The binder, a nanobody, covers a mostly helical surface of the bacterial REDY-like protein HapK. Glutamates, arginines and lysines surround a small hydrophobic patch there. All structures and binding effects here are computed rather than measured, and may be mistaken.

Target sequence: MPIVRFVFAALKPGVSAADYERFEREVDYVTAARLKTIVSYRTHRITETGAGLSGGPWDYVERIEVTDRAAYEVELALAGKELIDELYEKYLDKSKTVSVWSELVEP

Starting binder: QVQLVESGGGLVQAEGSLRLSCLVSGDIIGGYYIGWYRQAPGKQREFVARINSFDSTKYADSVRGRFTISKDNSKKTLYLQMGSLQPEDTAVYYCRLTYGEVYWGQGTQVTVSS

Structure prediction before any mutation:
Amino acid sequence: MPIVRFVFAALKPGVSAADYERFEREVDYVTAARLKTIVSYRTHRITETGAGLSGGPWDYVERIEVTDRAAYEVELALAGKELIDELYEKYLDKSKTVSVWSELVEP
Amino acid sequence: QVQLVESGGGLVQAEGSLRLSCLVSGDIIGGYYIGWYRQAPGKQREFVARINSFDSTKYADSVRGRFTISKDNSKKTLYLQMGSLQPEDTAVYYCRLTYGEVYWGQGTQVTVSS
Repeated sequence: MPIVRFVFAALKPGVSAADYERFEREVDYVTAARLKTIVSYRTHRITETGAGLSGGPWDYVERIEVTDRAAYEVELALAGKELIDELYEKYLDKSKTVSVWSELVEP
Repeated sequence: QVQLVESGGGLVQAEGSLRLSCLVSGDIIGGYYIGWYRQAPGKQREFVARINSFDSTKYADSVRGRFTISKDNSKKTLYLQMGSLQPEDTAVYYCRLTYGEVYWGQGTQVTVSS
């Protein structure tokens, strides 16, 4: 059963996309790969809004697939603490962050 | 298996300096945070400073400007240079590594006399 979290994130004013994406590749992806509860972690840059539709305030969407939601929340609180602190201190605007848990609508 | 061994603690007079070291045994490659926490008698363990694998640093407000965290990757060693020490800095100082899991050292005592 895939258990998937989507996180919609916006950069802080003045933060470059390149700096944040380097942090994602060099710190975040590597850290996530070591966590036991994370099956898959990918960050997508929102490149444009759909034609004729208003976009949200977000610059990125993260897809996080986990083995178990409760176990993931425990592991993240312990081993993800510094990473999350740095993300919101230096890169991301926490006030605009939206996170949802989801299930796949199977064909 | 990763282990952390702190050293460099001791007794020092107020306004003095000490340098703490934390030796990391084991291979670590990117994607880590390593830092210092401290615990005074009867108090909760508190954050002091940290550095990540990309050399980004953070300091607690109480030590900003007085302490400097650094690392030497070739020696697998984390340092905390402590200056302008005050009696309030008296504590057991612990090295903490987050690298998939969380690792703690055994601690080293720092005592600052007035």

Numbering runs sequentially along each chain, not by an antibody scheme. At the start, CDR1 spans target R34 to E86, CDR2 reaches from target R22 and E26 to E89 and K90, and CDR3 meets target R34, A79 and E82.

## Variant 1: Y33I

With Y33I in CDR1, predicted binding is severely compromised. The tyrosine rests against target V27, E82, L83 and E86 and hydrogen-bonds to E86. With isoleucine the binder has no reliable placement, perhaps because a short, branched side chain cannot span that patch.

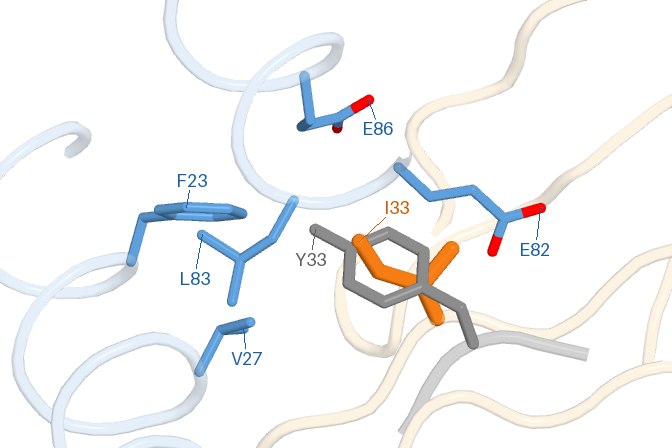
Y33I, with the old side chain gray, the new one orange, and target F23, V27, E82, L83 and E86 blue. The close-ups each come from a single predicted structure, whose polar contacts are dashed; some don't hold up in repeat predictions, and the text doesn't count them.

## Variant 2: D55G

Under D55G, modelled binding is essentially unaffected. Neither residue at this CDR2 position holds a contact with the target, which may explain the tolerance. The starting design stays.

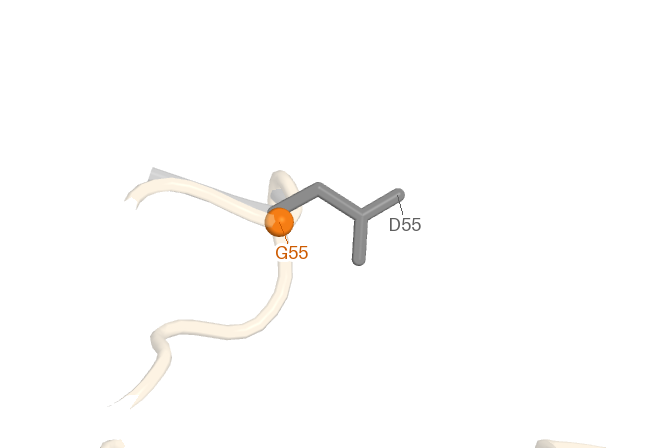
D55G, with no target residue near enough to draw.

## Variant 3: I29E

For I29E in CDR1, the predicted effect on binding is favorable. Isoleucine's backbone hydrogen-bonds to target R34, whereas glutamate only grazes it. The contacts don't explain the gain, though longer-range charge attraction might. This becomes the best design so far.

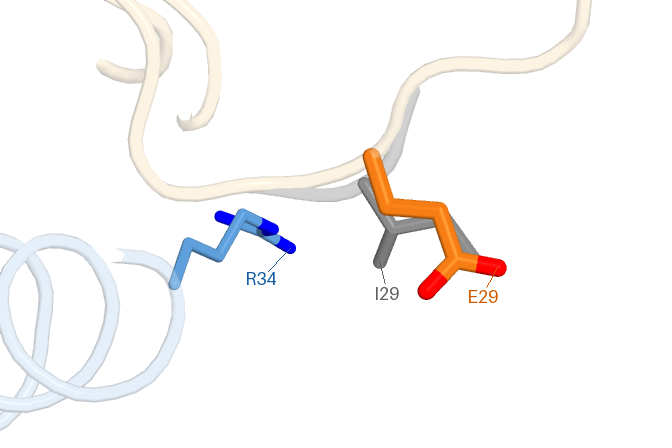
I29E beside target R34.

## Variant 4: G31R and S56Q

The double mutant G31R and S56Q shows greatly diminished computed binding. Beforehand, the G31 backbone in CDR1 hydrogen-bonds to target R34, and S56 in CDR2 to target E86 and K90. Afterwards no convincing complex forms. Crowding is plausible, but neither mutation can be singled out.

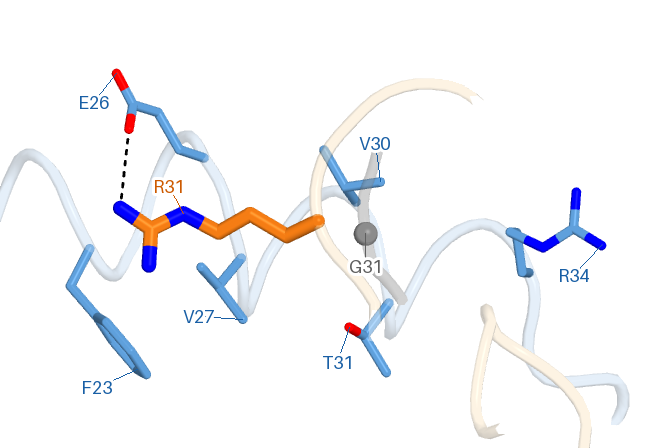
G31R near target V27, V30, T31 and R34.

## Variant 5: Y33F

The Y33F variant is expected to lose affinity. Phenylalanine keeps the ring's packing against target V27, E82, L83 and E86 but cannot hydrogen-bond to E86, suggesting that the hydroxyl matters as well as the ring.

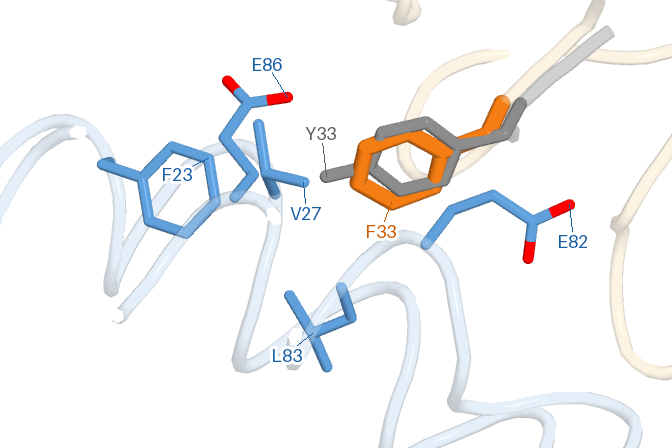
Y33F among target V27, E82, L83 and E86.

## Variant 6: Y99D

When it comes to Y99D, predicted binding gets far worse. This CDR3 tyrosine lies against target R34, and with aspartate the binder's placement is uncertain. An opposite charge apparently cannot replace the broad face a ring offers arginine.

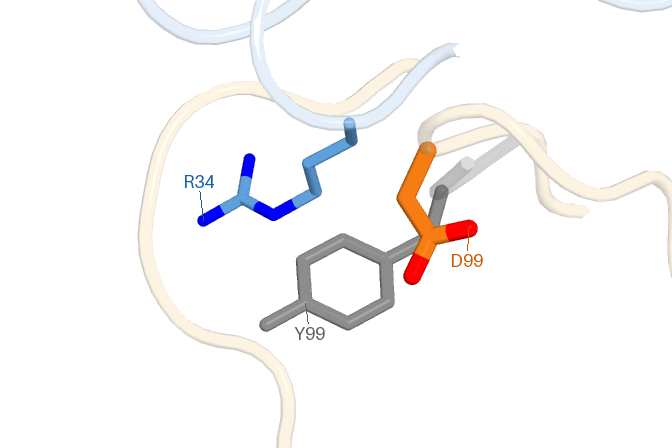
Y99D laid onto the earlier design's pose, beside target R34.

## Variant 7: R50L and T98D

If R50L and T98D are made together, binding is predicted to suffer badly. R50 in CDR2 touches target E82 and, in the best design so far, forms a salt bridge with target D85. T98 in CDR3 contacts target A79 and hydrogen-bonds to E82. No dependable pose remains. Both mutations make the binder more negative opposite acidic residues, a likely liability, though their effects aren't separated.

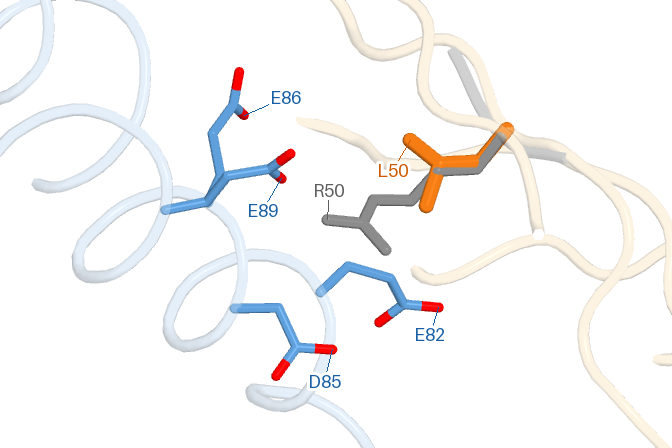
R50L laid onto the earlier design's pose, near target E82, D85, E86 and E89.

## Variant 8: G31S

Under G31S, computed binding is about the same. Serine keeps the backbone hydrogen bond to target R34 and adds packing against target V27 and V30. There seems to be room for a small side chain, but the mutation is not carried forward.

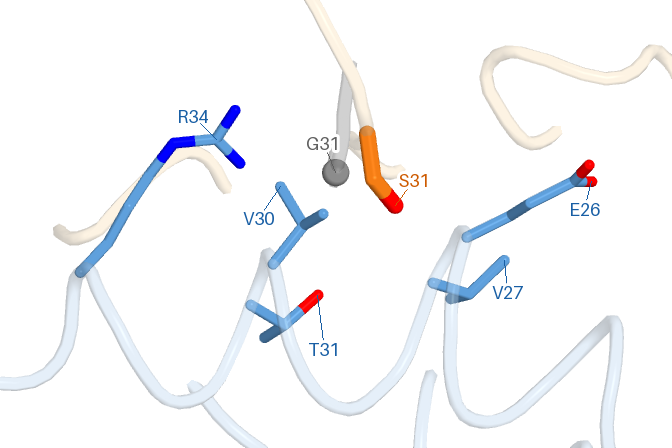
G31S beside target V27, V30 and R34.

## Variant 9: T98R

For T98R, the predicted effect on binding is neutral. Arginine still contacts target A79, trades threonine's hydrogen bond to target E82 for a salt bridge, and bonds to the target's L78 backbone. Binder R96 loses that same backbone bond, and binder R50 and E101 lose salt bridges, so gains and losses may cancel. Threonine stays.

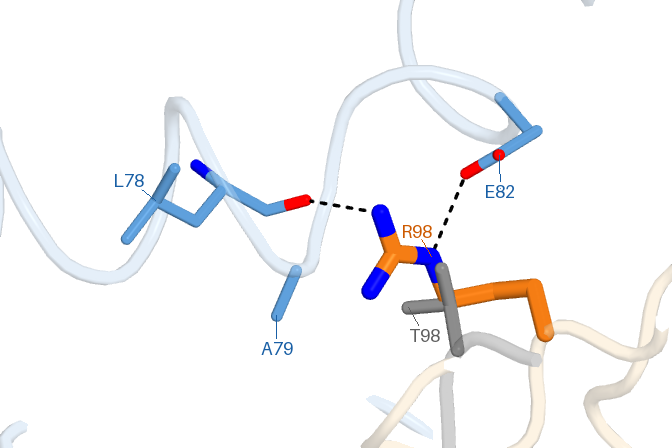
T98R with target L78, A79 and E82.

## Variant 10: R50I

Mutant R50I has diminished binding in the prediction. Isoleucine still leans on target E82, but the salt bridge to target D85 goes. Arginine's long reach and charged tip probably suit this acidic stretch better than a short hydrocarbon does.

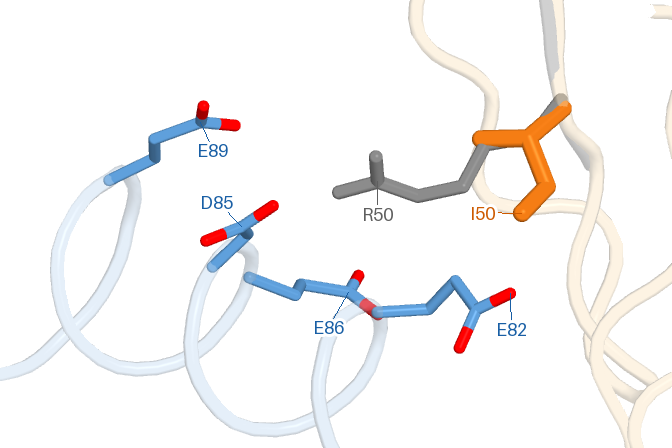
R50I facing target E82, D85, E86 and E89.

## Variant 11: Y33R and S56Y

The variant with Y33R and S56Y is expected to lose much of its affinity. Both original residues hydrogen-bond to target E86, and the mutant finds no trustworthy pose. Arginine may fit poorly against hydrophobic target V27 and L83, or tyrosine may be too bulky at binder position 56; the pair leaves this open.

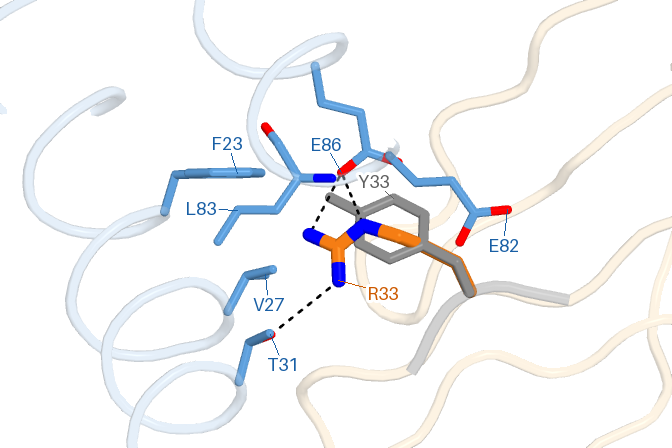
Y33R among target V27, E82, L83 and E86.

## Variant 12: Y99K

Now, with Y99K, modelled binding gets much worse. The ring that lies against target R34 is gone, and the binder no longer settles convincingly. Charge repulsion could contribute, but since aspartate also fares badly, ring loss is the simpler reading.

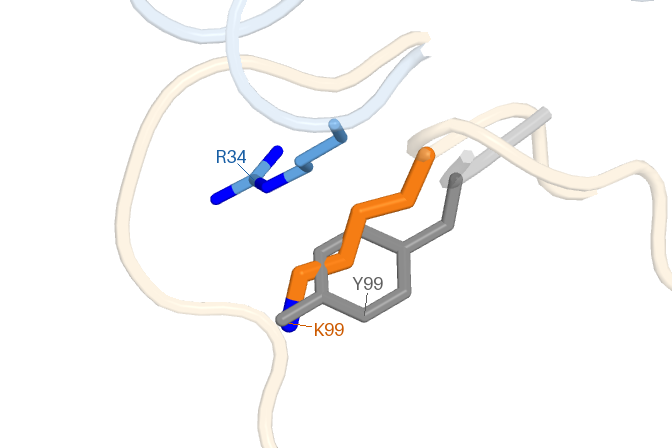
Y99K next to target R34.

## Variant 13: R96L

If R96L is made in CDR3, predicted binding is heavily compromised. Arginine forms a salt bridge with target E82 and hydrogen-bonds to the target's L78 backbone, while leucine makes no lasting contact. Binder T98 also loses its bond to E82. A positive charge here likely anchors that polar network.

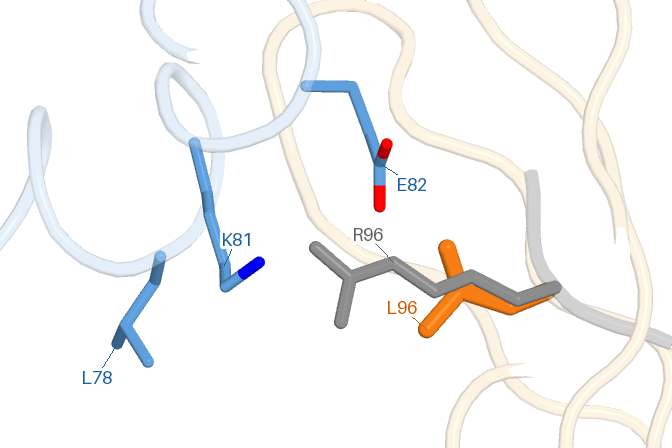
R96L near target L78, K81 and E82.

## Variant 14: R50K

Under R50K, computed binding is worse. Lysine keeps the charge but only brushes target E82 and D85, where arginine packs and forms a salt bridge. Taken with R50I, this suggests that arginine's length and shape matter, beyond its charge.

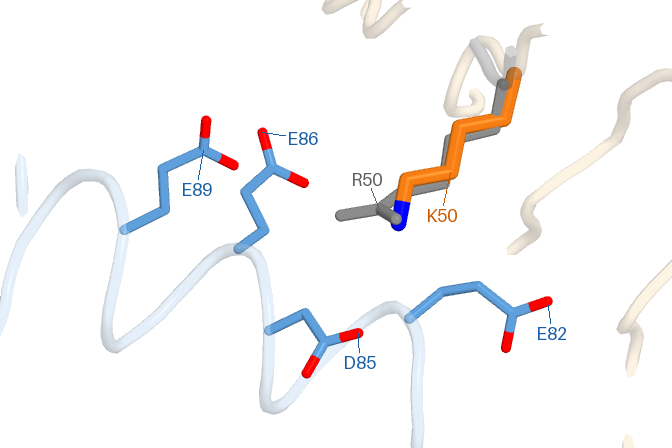
R50K opposite target E82, D85, E86 and E89.

## Variant 15: Y99H

For Y99H, the binding prediction is unfavorable. Histidine keeps the packing against target R34 and even adds a hydrogen bond, so its own contacts don't explain the drop. The loss is milder than with aspartate or lysine, consistent with a smaller ring being a partial substitute.

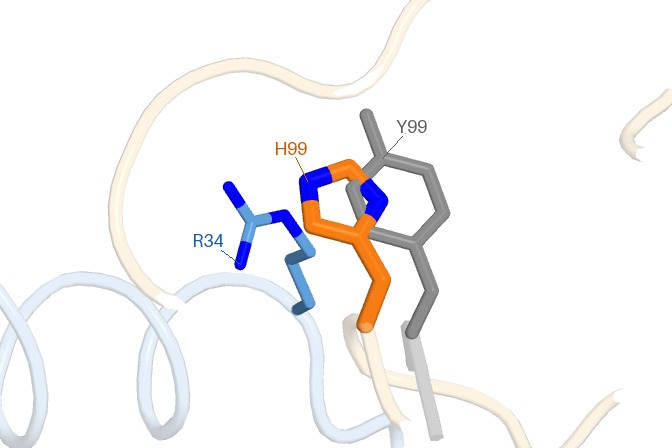
Y99H alongside target R34.

## Variant 16: N52V

Mutant N52V, in CDR2, shows enhanced predicted binding. Asparagine's hydrogen bond to target E86 gives way to valine packing on that residue. Neighboring binder S53 gains contacts with target F23 and V27 and a backbone bond to E86. The loop may sit better, outweighing losses that include binder R50's salt bridge and binder S56's bond to E86. N52V joins I29E in the best design so far.

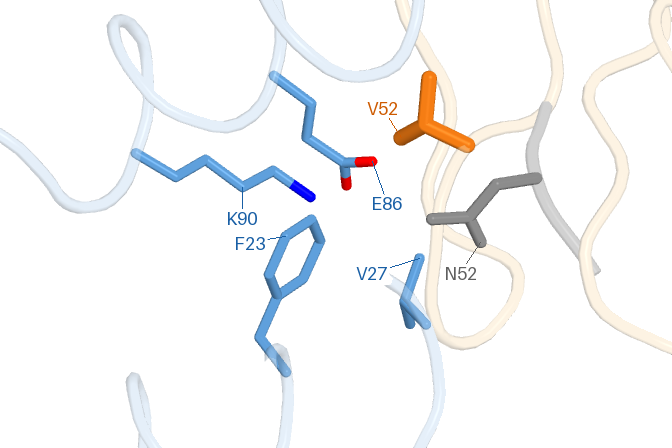
N52V with target F23, V27, E86 and K90.

## Variant 17: G31A and R96K

The variant with G31A and R96K is expected to gain affinity. Glycine by now only skims the target, whereas alanine nestles against target V27 and makes a backbone hydrogen bond to target R34. Lysine loses arginine's bond to target L78 but, unlike leucine, keeps the salt bridge to target E82. Neither mutation can be credited alone, and both are kept.

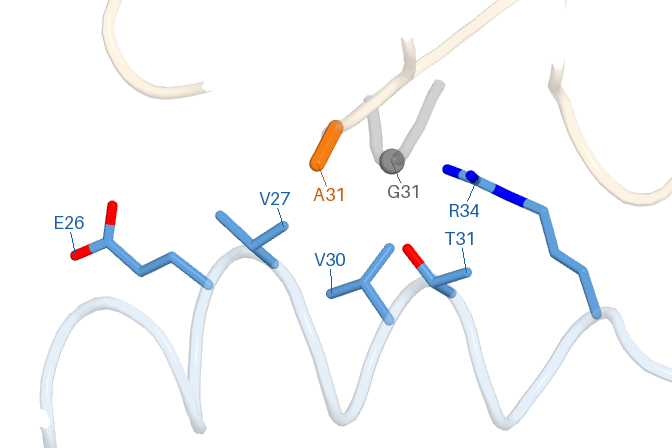
G31A beside target V27, V30, T31 and R34.

## The final design

The best design overall carries I29E, G31A, N52V and R96K. It is predicted to bind far better than the start, with a confidently modelled interface.

Final binder: QVQLVESGGGLVQAEGSLRLSCLVSGDIEGAYYIGWYRQAPGKQREFVARIVSFDSTKYADSVRGRFTISKDNSKKTLYLQMGSLQPEDTAVYYCKLTYGEVYWGQGTQVTVSS

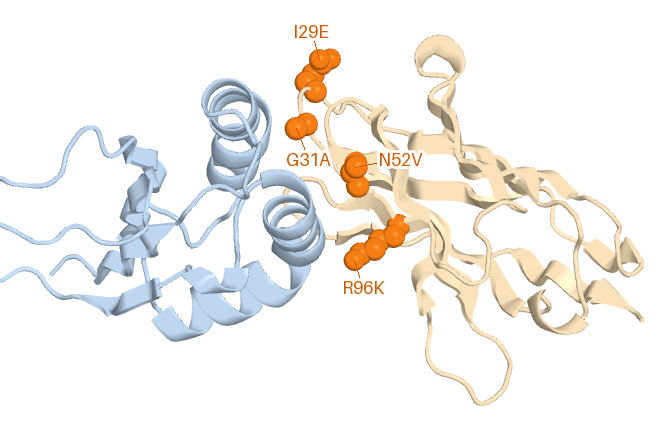
The whole final complex, with the target pale blue, the binder pale orange, and side chains that differ from the start as orange spheres.

## What HapK wants from a binder

The predictions favor an interface carried by two tyrosines and two basic residues. Binder Y33 covers target V27 and L83 and offers its hydroxyl to target E86, while binder Y99 lies against target R34. Facing target E82, binder position 50 prefers arginine specifically, whereas position 96 accepts arginine or lysine.

Around this core, they favor glutamate at binder position 29, a small residue at 31 and valine at 52, and they tolerate glycine at 55 and arginine at 98. They argue against replacing either tyrosine, even with phenylalanine at 33 or histidine at 99, and against aliphatic side chains at 50 or 96. Bulky residues at 31 or 56 and an acid at 98 also look risky, though that evidence comes only from paired mutations.